User: How can an antibody grip a site where an exposed, partly hydrophobic helical face lies beside a polar loop and residues of both charges? The target is a heme-binding protein from Saprospirales, and the binder is an Fv.

Target sequence: MKNILFLFLLILICINAGKAQETQPTFDLTLQGANQIMAAAVQYATSHHAPGAAITIVDDAGTMVLMQRMDGTFLISSEISYHKAQSAALFRFPTSKLEDNINNGRFALLSTGETSLKGGIPIVYHNNVIGAIGVSGAATADQDVEIATAGLTAAFLNEQ

Starting Fv: VH: QVQLLQSGAELVRPGASVTLSCKASGYNFKDALIHWVKQTPVRGLDWIGAFGPLVDKSASNQKVKGRAILTADKSSSTAYMELRSLTSEDSAVYYCTRSIVWEAIDVWGTGTTVTVSS VL: DVLMTQTPLSLPVSLGGQASISCRSSQSLLNRDGDNIVEWYLQKPGQSPKLLIYKASNRASGVPDRFSGSGSGTDFTLKISRVETEDLGVYYCFQNFYSPPTFGGGTKLEIK

This is the structural model for those sequences.
């Protein structure tokens, strides 16, 4: 009886040790969080004399949460910033990595139909992608990335 | 080659303040965070806080809030930590470190030894 | 704060032998994307710490393939095959998944 009970306990321990979860808690980007990221990005663009910027924030599914276009920004930039944000959210890494892969010869990435222009960066909270920011219409593609990074840096430091 | 060069050893009295410097080279200073880490033989490594030169903002561990002030001079690519109201428990080696936002700390500075003695 | 517990505190090894260092966290470090947000650092005598492993199992640039990281959730292991004199020092695990970031207590690798 004790040996049978001990074997039963060992089996139960092993079974429970390997059990997968049916659900997993996650973090969702709130509108308030999106507004804070946007404010930091716009403040950076203004203080660094960007000639314009269109900035889009999406959730982790690539669905729009918030978009702002600064006065004087090329009109196409609103749409491009949204596509950059979507690509970063769905791929879960910066669109600069997509651009680099294509420039290094992986042209098959063009078949995904996703925007591969640098300027889209995932929004990370406790190392979870909860959304993305996309920026277009600054002086250069590098300045687009700087504006996006300013929003992310503010979010990281506020969380600390 | 990315380098973080720290200021020399400090001998200070209890109750005083000290300012440690960390000069970055080999990368664009605005592209990364600077973290500060304390090392003692007993407690090992403890994170103090981080500064973002891109946005000119900082965050600090609650254990040192109000005593550790993190700043930088972007024109000289130099980060600073001022530690106020020193006690003997602040005697340690202090490192500045670098990370891209949400990435691992990939470069450590040379370290500065602070000795708080009456 | 997330507690990072390393074992053993001291690990004597023979040159050319193998070493295994354990790190356990008080909370899961597995994120939604399936990444374990744990780093390993080596501090050689008289030097600053250097990054060895990130995301539990990825070797940093320039790190020999005799270093390998593994584990998931709360239990992580650093393994070193064919230990060399340059591998001696103190190894730290580190998490930046929860605020504040926290380090393990360290494991000193030394020659028998």
């Amino acid at each position: 009886m004790k040996n049978i009970l001990f074997l039963f306990l060992l089996i139960l321990i092993c079974i429970n040790a390997g059990k997968a979860q049916e659900t997993q808690p996650t973090f969702d980007l709130t509108l308030q969080g999106a507004n804070q990221i946007m404010a930091a990005a716009v403040q950076y663009a203004t203080s660094h004399h960007a000639p314009g910027a269109a900035i889009t924030i999406v959730d982790d599914a690539g669905t729009m949460v918030l978009m702002q276009r600064m006065d004087g920004t090329f009109l196409i930039s609103s749409e491009i910033s949204y596509h950059k944000a979507q690509s970063a959210a769905l791929f879960r890494f910066p669109t600069s990595k997509l651009e680099d892969n294509i420039n290094n010869g992986r042209f098959a990435l063009l078949s995904t139909g996703e925007t591969s222009l640098k300027g889209g960066i995932p929004i990370v909270y406790h190392n979870n992608v909860i959304g993305a920011i996309g920026v277009s219409g600054a002086a250069t593609a590098d300045q687009d990335v700087e504006i996006a990074t300013a929003g992310l840096t503010a979010a990281f430091l506020n969380e600390q | 080659q990315v380098q973080l060069l720290q200021s020399g050893a400090e001998l200070v009295r209890p109750g005083a303040s000290v300012t440690l410097s960390c000069k970055a080279s080999g990368y664009n200073f605005k592209d990364a965070l600077i973290h500060w880490v304390k090392q003692t033989p007993v407690r090992g490594l403890d994170w103090i806080g981080a500064f973002g030169p891109l946005v000119d903002k900082s965050a600090s561990n609650q254990k040192v809030k109000g005593r550790a002030i993190l700043t930088a001079d972007k024109s000289s690519s130099t980060a600073y930590m001022e530690l106020r109201s020193l006690t003997s428990e602040d005697s340690a080696v202090y490192y500045c470190t670098r990370s891209i936002v949400w990435e691992a700390i990939d470069v450590w500075g040379t370290g500065t030894t602070v000795t708080v003695s009456s | 704060d997330v507690l990072m517990t390393q074992t053993p505190l001291s690990l004597p090894v023979s040159l050319g032998g193998q070493a295994s260092i354990s790190c356990r966290s008080s909370q899961s470090l597995l994120n939604r994307d399936g990444d374990n947000i744990v780093e390993w650092y080596l501090q050689k005598p008289g030097q600053s710490p250097k990054l060895l492993i990130y995301k539990a199992s990825n070797r940093a640039s320039g790190v020999p393939d005799r270093f390998s990281g593994s584990g998931s959730g709360t239990d992580f292991t650093l393994k070193i095959s064919r230990v060399e004199t340059e591998d001696l020092g103190v190894y730290y695990c580190f998490q930046n998944f929860y605020s504040p970031p926290t380090f393990g207590g360290g494991t000193k690798l030394e020659i028998k």

Model: The starting model divides the job. The heavy chain (HC) mostly covers the target's helical face from Thr149 to Leu157, while the light chain (LC) hydrogen-bonds to the backbone from His126 to Val129 and pairs charges with Asp60 and Arg92. Numbering is sequential along each chain, not by an antibody scheme. All structures and binding effects here are computed predictions, not measurements.

User: What does HC p.Ala59Phe do?

Model: Predicted binding is far weaker. This CDR-H2 alanine rests against target Leu157 and Gln160, and with phenylalanine the complex has no reliable pose. The space probably suits a methyl group better than a ring. The start remains the parent sequence, the best design so far and the basis for new swaps.

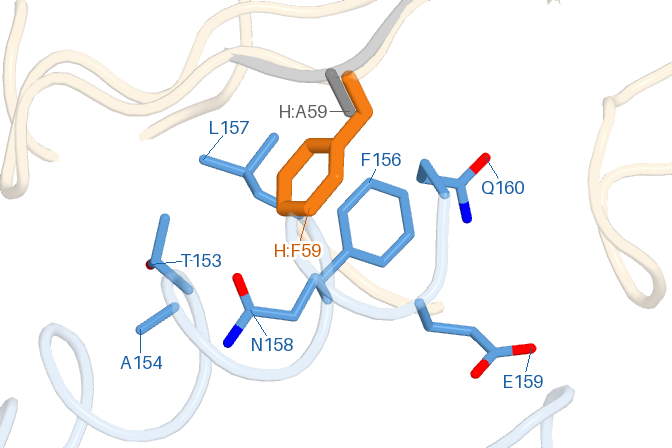
HC p.Ala59Phe overlaid on the parent pose, with the old side chain gray, the new one orange, and target residues including Leu157 and Gln160 blue. These views use one predicted model apiece and draw its polar contacts as dashes; the discussion ignores those that don't recur across predictions.

User: And HC p.Ala59Trp + LC p.Arg32Asn + LC p.Asn96His + LC p.Ser99Lys?

Model: This design underperforms badly in silico and is dropped. Its placement is uncertain. Tryptophan may crowd target Leu157, and a neutral asparagine cannot keep LC Arg32's salt bridge to target Asp60, but no single swap can be blamed.

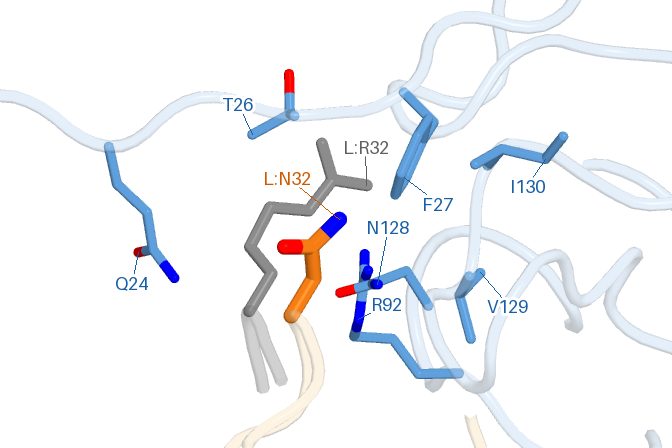
LC p.Arg32Asn overlaid on the parent pose near target Thr26, Arg92 and Asn128.

User: What about HC p.Val101Arg, in CDR-H3?

Model: It brings a large predicted loss, so valine stays. Valine leans on target Phe156, whereas the arginine design cannot be placed with confidence. Burying a charge on this nonpolar patch is probably costly.

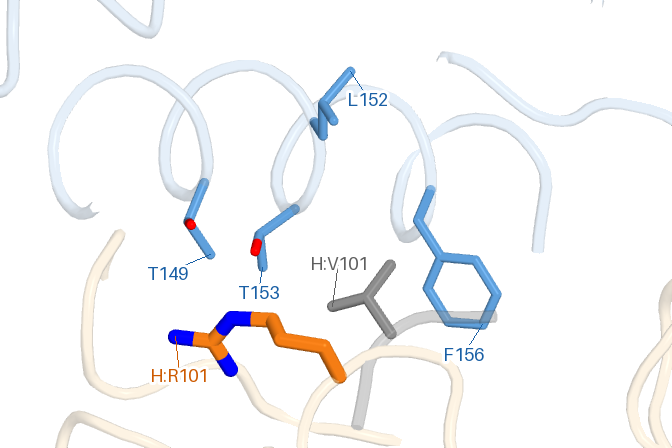
HC p.Val101Arg beside target Leu152, Thr153 and Phe156.

User: How does HC p.Lys57Trp fare?

Model: It is expected to be a much weaker binder and is set aside. The CDR-H2 lysine only grazes target Leu157, yet tryptophan leaves no trustworthy pose. So light a contact does not explain the loss.

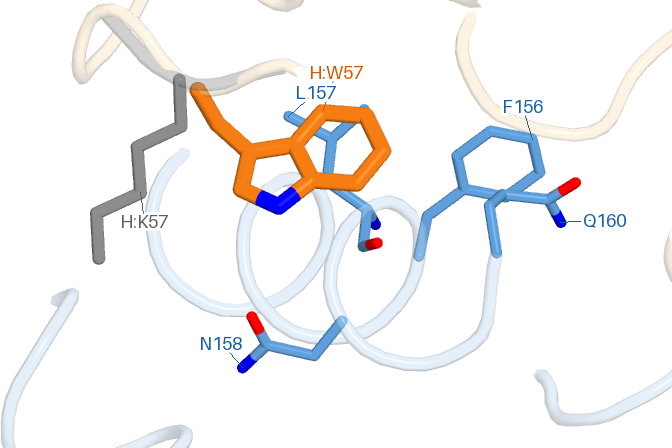
HC p.Lys57Trp superimposed on the parent pose near target Leu157 and Asn158.

User: What happens with LC p.Asp33Tyr?

Model: Predicted affinity is about the same, and aspartate stays. This CDR-L1 residue trades its salt bridge with target Arg92 for packing against Arg92, Asn128 and Val129, plus a hydrogen bond to the Val129 backbone. The new contacts may simply offset the lost charge pair.

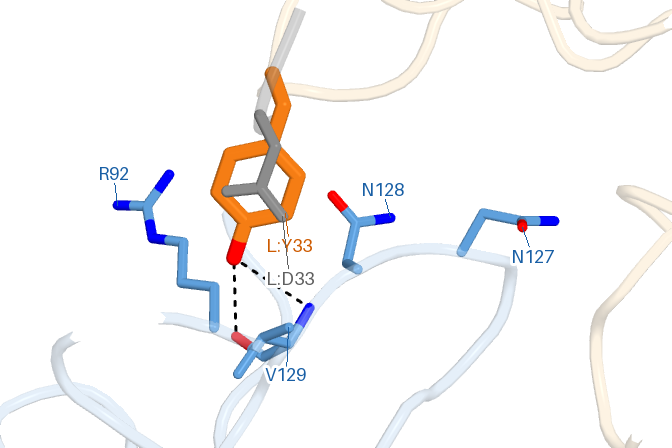
LC p.Asp33Tyr with target Arg92, Asn128 and Val129.

User: And HC p.Lys57Tyr + HC p.Trp102Val + LC p.Arg32Leu + LC p.Asp33Trp?

Model: Predicted affinity is far lower, so the parent sequence stands. The swaps remove the salt bridges to target Asp60 and Arg92, along with the tryptophan that lies against Val124, Tyr125 and Phe156. No dependable pose emerges, and their individual effects cannot be separated.

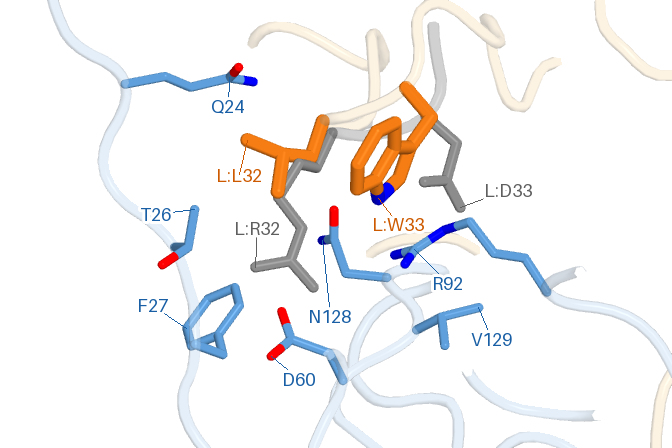
LC p.Arg32Leu + LC p.Asp33Trp overlaid on the parent pose near target Asp60 and Arg92.

User: What of HC p.Ala59Leu + HC p.Trp102Gly + LC p.Asp33Thr + LC p.Phe97Ala?

Model: The predicted loss is large, and none is kept. The design, whose pose is unresolved, strips away aromatic side chains that cover target Val124 through Asn127. It also enlarges HC position 59 and removes the charge partner of target Arg92, so several causes are plausible.

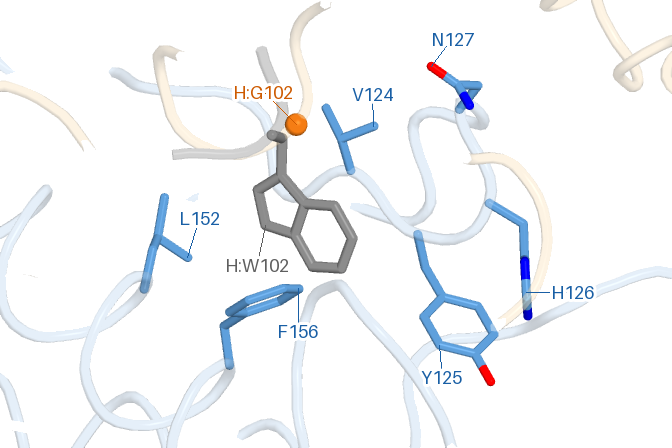
HC p.Trp102Gly with target Val124, Tyr125 and Phe156.

User: What does HC p.Leu54Ile do?

Model: It outperforms the start in silico and becomes the parent sequence. In CDR-H2, leucine touches target Tyr44, Thr149 and Ala150; isoleucine keeps these and adds Glu146 and Thr153. Branching closer to the backbone seems to fit this helix better. Elsewhere, HC Lys30 gains contact with target Glu146, while HC Trp102 loses its hydrogen bond to target Val124 and its packing with Tyr125.

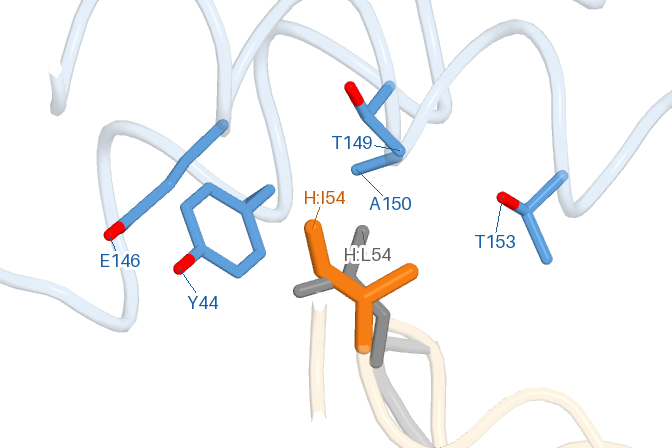
HC p.Leu54Ile among target Tyr44, Glu146, Thr149, Ala150 and Thr153.

User: And HC p.Asp31Leu?

Model: Predicted binding is stronger, and the swap is carried forward. The CDR-H1 aspartate has no lasting target contact, whereas leucine settles against Glu146 and Thr149. It probably helps by covering their nonpolar atoms, and perhaps by removing a negative charge near the glutamate. LC Ser99 meanwhile loses a hydrogen bond to the target's Gln160 backbone.

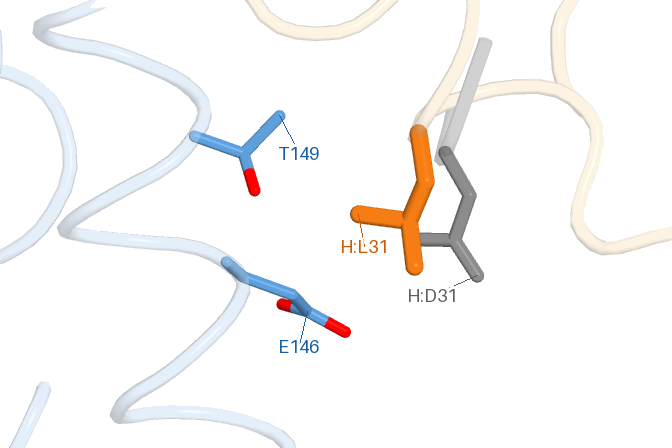
HC p.Asp31Leu beside target Glu146 and Thr149.

User: How about LC p.Phe97Leu, in CDR-L3?

Model: It ties in silico, so phenylalanine stays. Leucine keeps contact with target Asn127 but loses the packing and backbone hydrogen bond with His126. The return of LC Ser99's bond to target Gln160 may compensate.

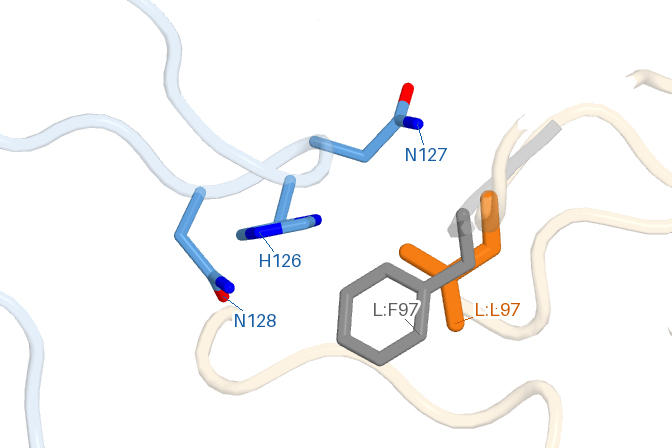
LC p.Phe97Leu with target His126, Asn127 and Asn128.

User: What comes of HC p.Gly52Ile + HC p.Ile54Phe + LC p.Ile37Gln + LC p.Pro101Tyr?

Model: Predicted binding is much weaker, and the design is discarded. In the parent sequence, HC Ile54 fits against the helix, HC Gly52 skims target Thr153 and Leu157, LC Ile37 meets Asn127, and LC Pro101 brushes Gln160. Added bulk may prevent a close approach, though no credible pose shows where.

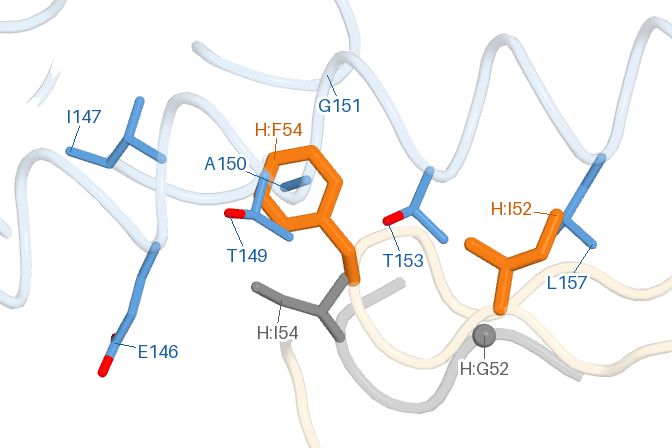
HC p.Gly52Ile + HC p.Ile54Phe overlaid on the parent pose near target Ala150, Thr153 and Leu157.

User: And HC p.Val101Phe?

Model: Predicted affinity is essentially unchanged, and the swap is not adopted. Valine contacts target Thr153 and Phe156, while phenylalanine reaches Ile121 and Thr149 instead. Since a large ring is tolerated, arginine's problem here is more likely charge than size.

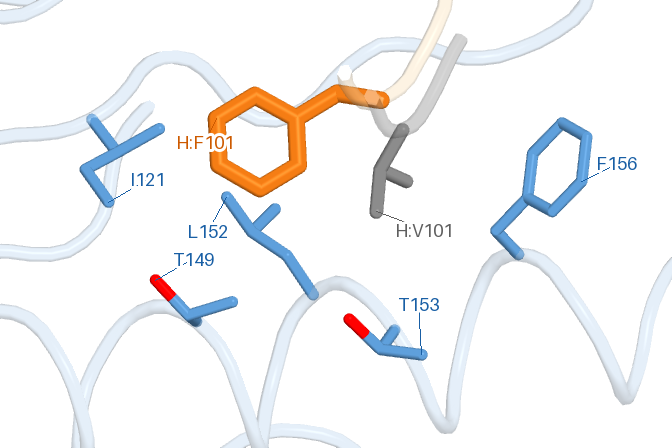
HC p.Val101Phe with target Ile121, Thr149, Thr153 and Phe156.

User: What about HC p.Ile54Tyr?

Model: It underperforms by a wide margin in silico, so isoleucine stays. The close fit among target Tyr44, Thr149, Ala150 and their neighbours gives way to an uncertain pose. A long, rigid ring is probably too much for this spot.

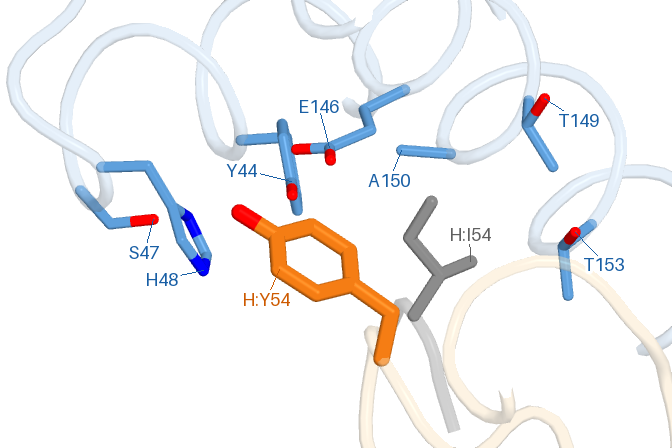
HC p.Ile54Tyr superimposed on the parent pose near target Tyr44, His48 and Ala150.

User: How does HC p.Ala32Asp + HC p.Val55Ile + HC p.Val101Phe + LC p.Asn96Asp fare?

Model: This is a predicted gain, and all four swaps enter the parent sequence. HC Ile55 keeps valine's contacts with target Ala150 and Thr153 and extends to Ala154. HC Phe101 lies on target Leu152 and Phe156, where valine meets Thr153 and Phe156. HC position 32 still makes no steady contact, and LC Asp96 retains the backbone hydrogen bond to target Asn127. Fuller coverage of the helix is a plausible cause, but no swap earns individual credit, and phenylalanine alone is neutral.

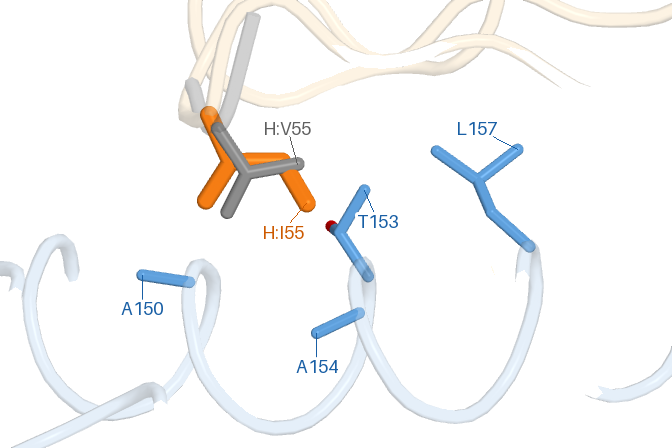
HC p.Val55Ile beside target Ala150, Thr153 and Ala154.

User: And HC p.Lys30Arg + HC p.Ser58Ile + HC p.Phe101Trp + LC p.Ile37Gly?

Model: Predicted binding stays level, and none is kept. The pose shifts, with HC Trp101 adding target Thr153 and Leu157 to phenylalanine's contacts. However, HC Arg30 loses lysine's salt bridge to target Glu146, LC Gly37 hardly reaches Asn127, and HC position 58 remains peripheral. Gains and losses may cancel.

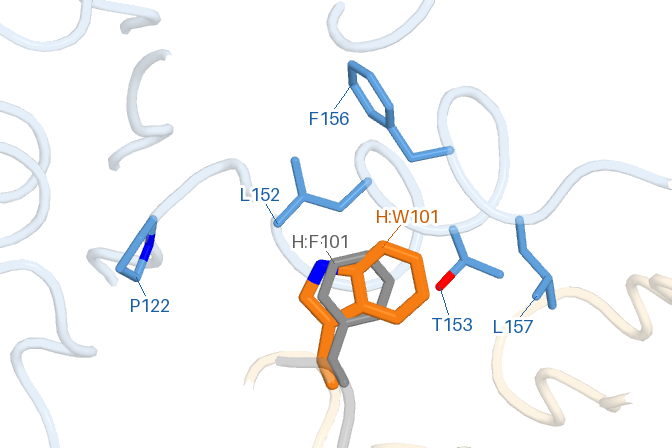
HC p.Phe101Trp with target Leu152, Thr153, Phe156 and Leu157.

User: What does LC p.Tyr98Asn do?

Model: There is no clear predicted change, so tyrosine stays. Either CDR-L3 side chain only brushes target His126, which suggests the position contributes little directly.

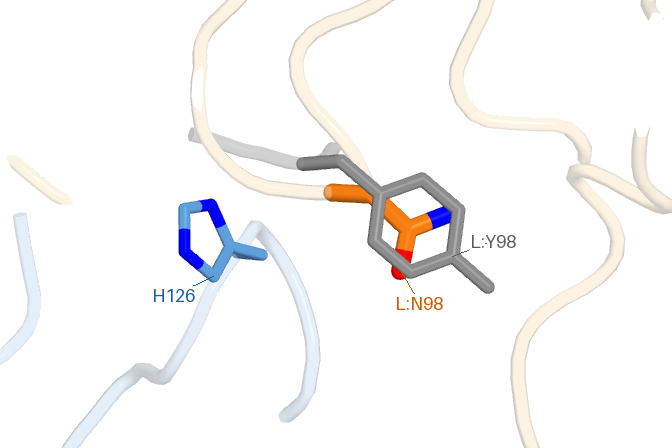
LC p.Tyr98Asn beside target His126.

User: And LC p.Arg32Val?

Model: It is expected to bind about as well, and arginine stays. In CDR-L1, arginine forms a salt bridge with target Asp60 and hydrogen bonds with Thr26 and Asn128. Valine instead nestles against Thr26 and Asn128 and bonds through its backbone to Gln24, so the charge pair appears replaceable.

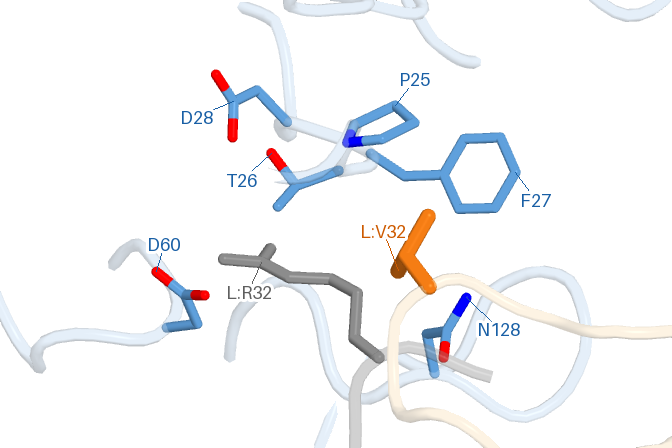
LC p.Arg32Val with target Thr26, Asp60 and Asn128.

User: Which design is best overall, and what does this target want?

Model: The best is HC p.Asp31Leu + HC p.Ala32Asp + HC p.Leu54Ile + HC p.Val55Ile + HC p.Val101Phe + LC p.Asn96Asp. Its predicted binding is far stronger than the start's, with a confidently modelled interface.

Its sequence: VH: QVQLLQSGAELVRPGASVTLSCKASGYNFKLDLIHWVKQTPVRGLDWIGAFGPIIDKSASNQKVKGRAILTADKSSSTAYMELRSLTSEDSAVYYCTRSIFWEAIDVWGTGTTVTVSS VL: DVLMTQTPLSLPVSLGGQASISCRSSQSLLNRDGDNIVEWYLQKPGQSPKLLIYKASNRASGVPDRFSGSGSGTDFTLKISRVETEDLGVYYCFQDFYSPPTFGGGTKLEIK

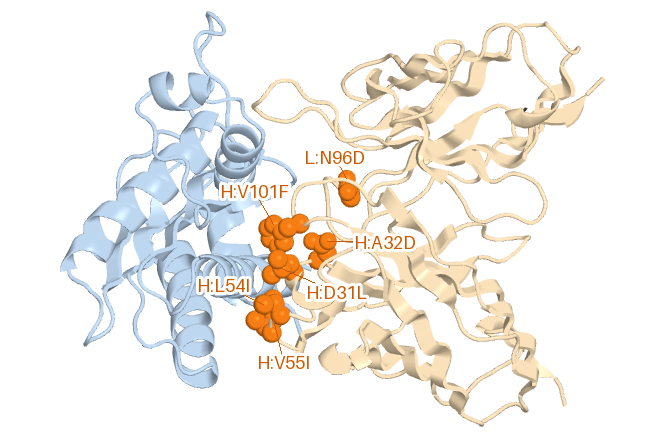
The final complex, with the target pale blue, the binder pale orange and side chains that differ from the start as orange spheres.

The predictions favor branched, nonpolar side chains along the target helix from Glu146 to Ala154. HC Ile54 and Leu31 have the clearest support, while HC Ile55 is supported only in combination. Near target Leu152 and Phe156, HC position 101 accepts valine or an aromatic ring, alongside HC Leu33. HC Trp102, which ends up against target Pro94 and Ile121, is prudent to keep, although it is never replaced on its own.

The light chain holds the target's His126 to Asn128 stretch largely through backbone hydrogen bonds, flanked by salt bridges from LC Arg32 and Asp33. Single swaps at LC positions 32, 33, 97 and 98 are tolerated without predicted gain.

The predictions argue against aromatic bulk at HC positions 54, 57 and 59, and against arginine at HC position 101. They favor keeping HC Ala59 small and covering the helix with closely fitting hydrophobic side chains.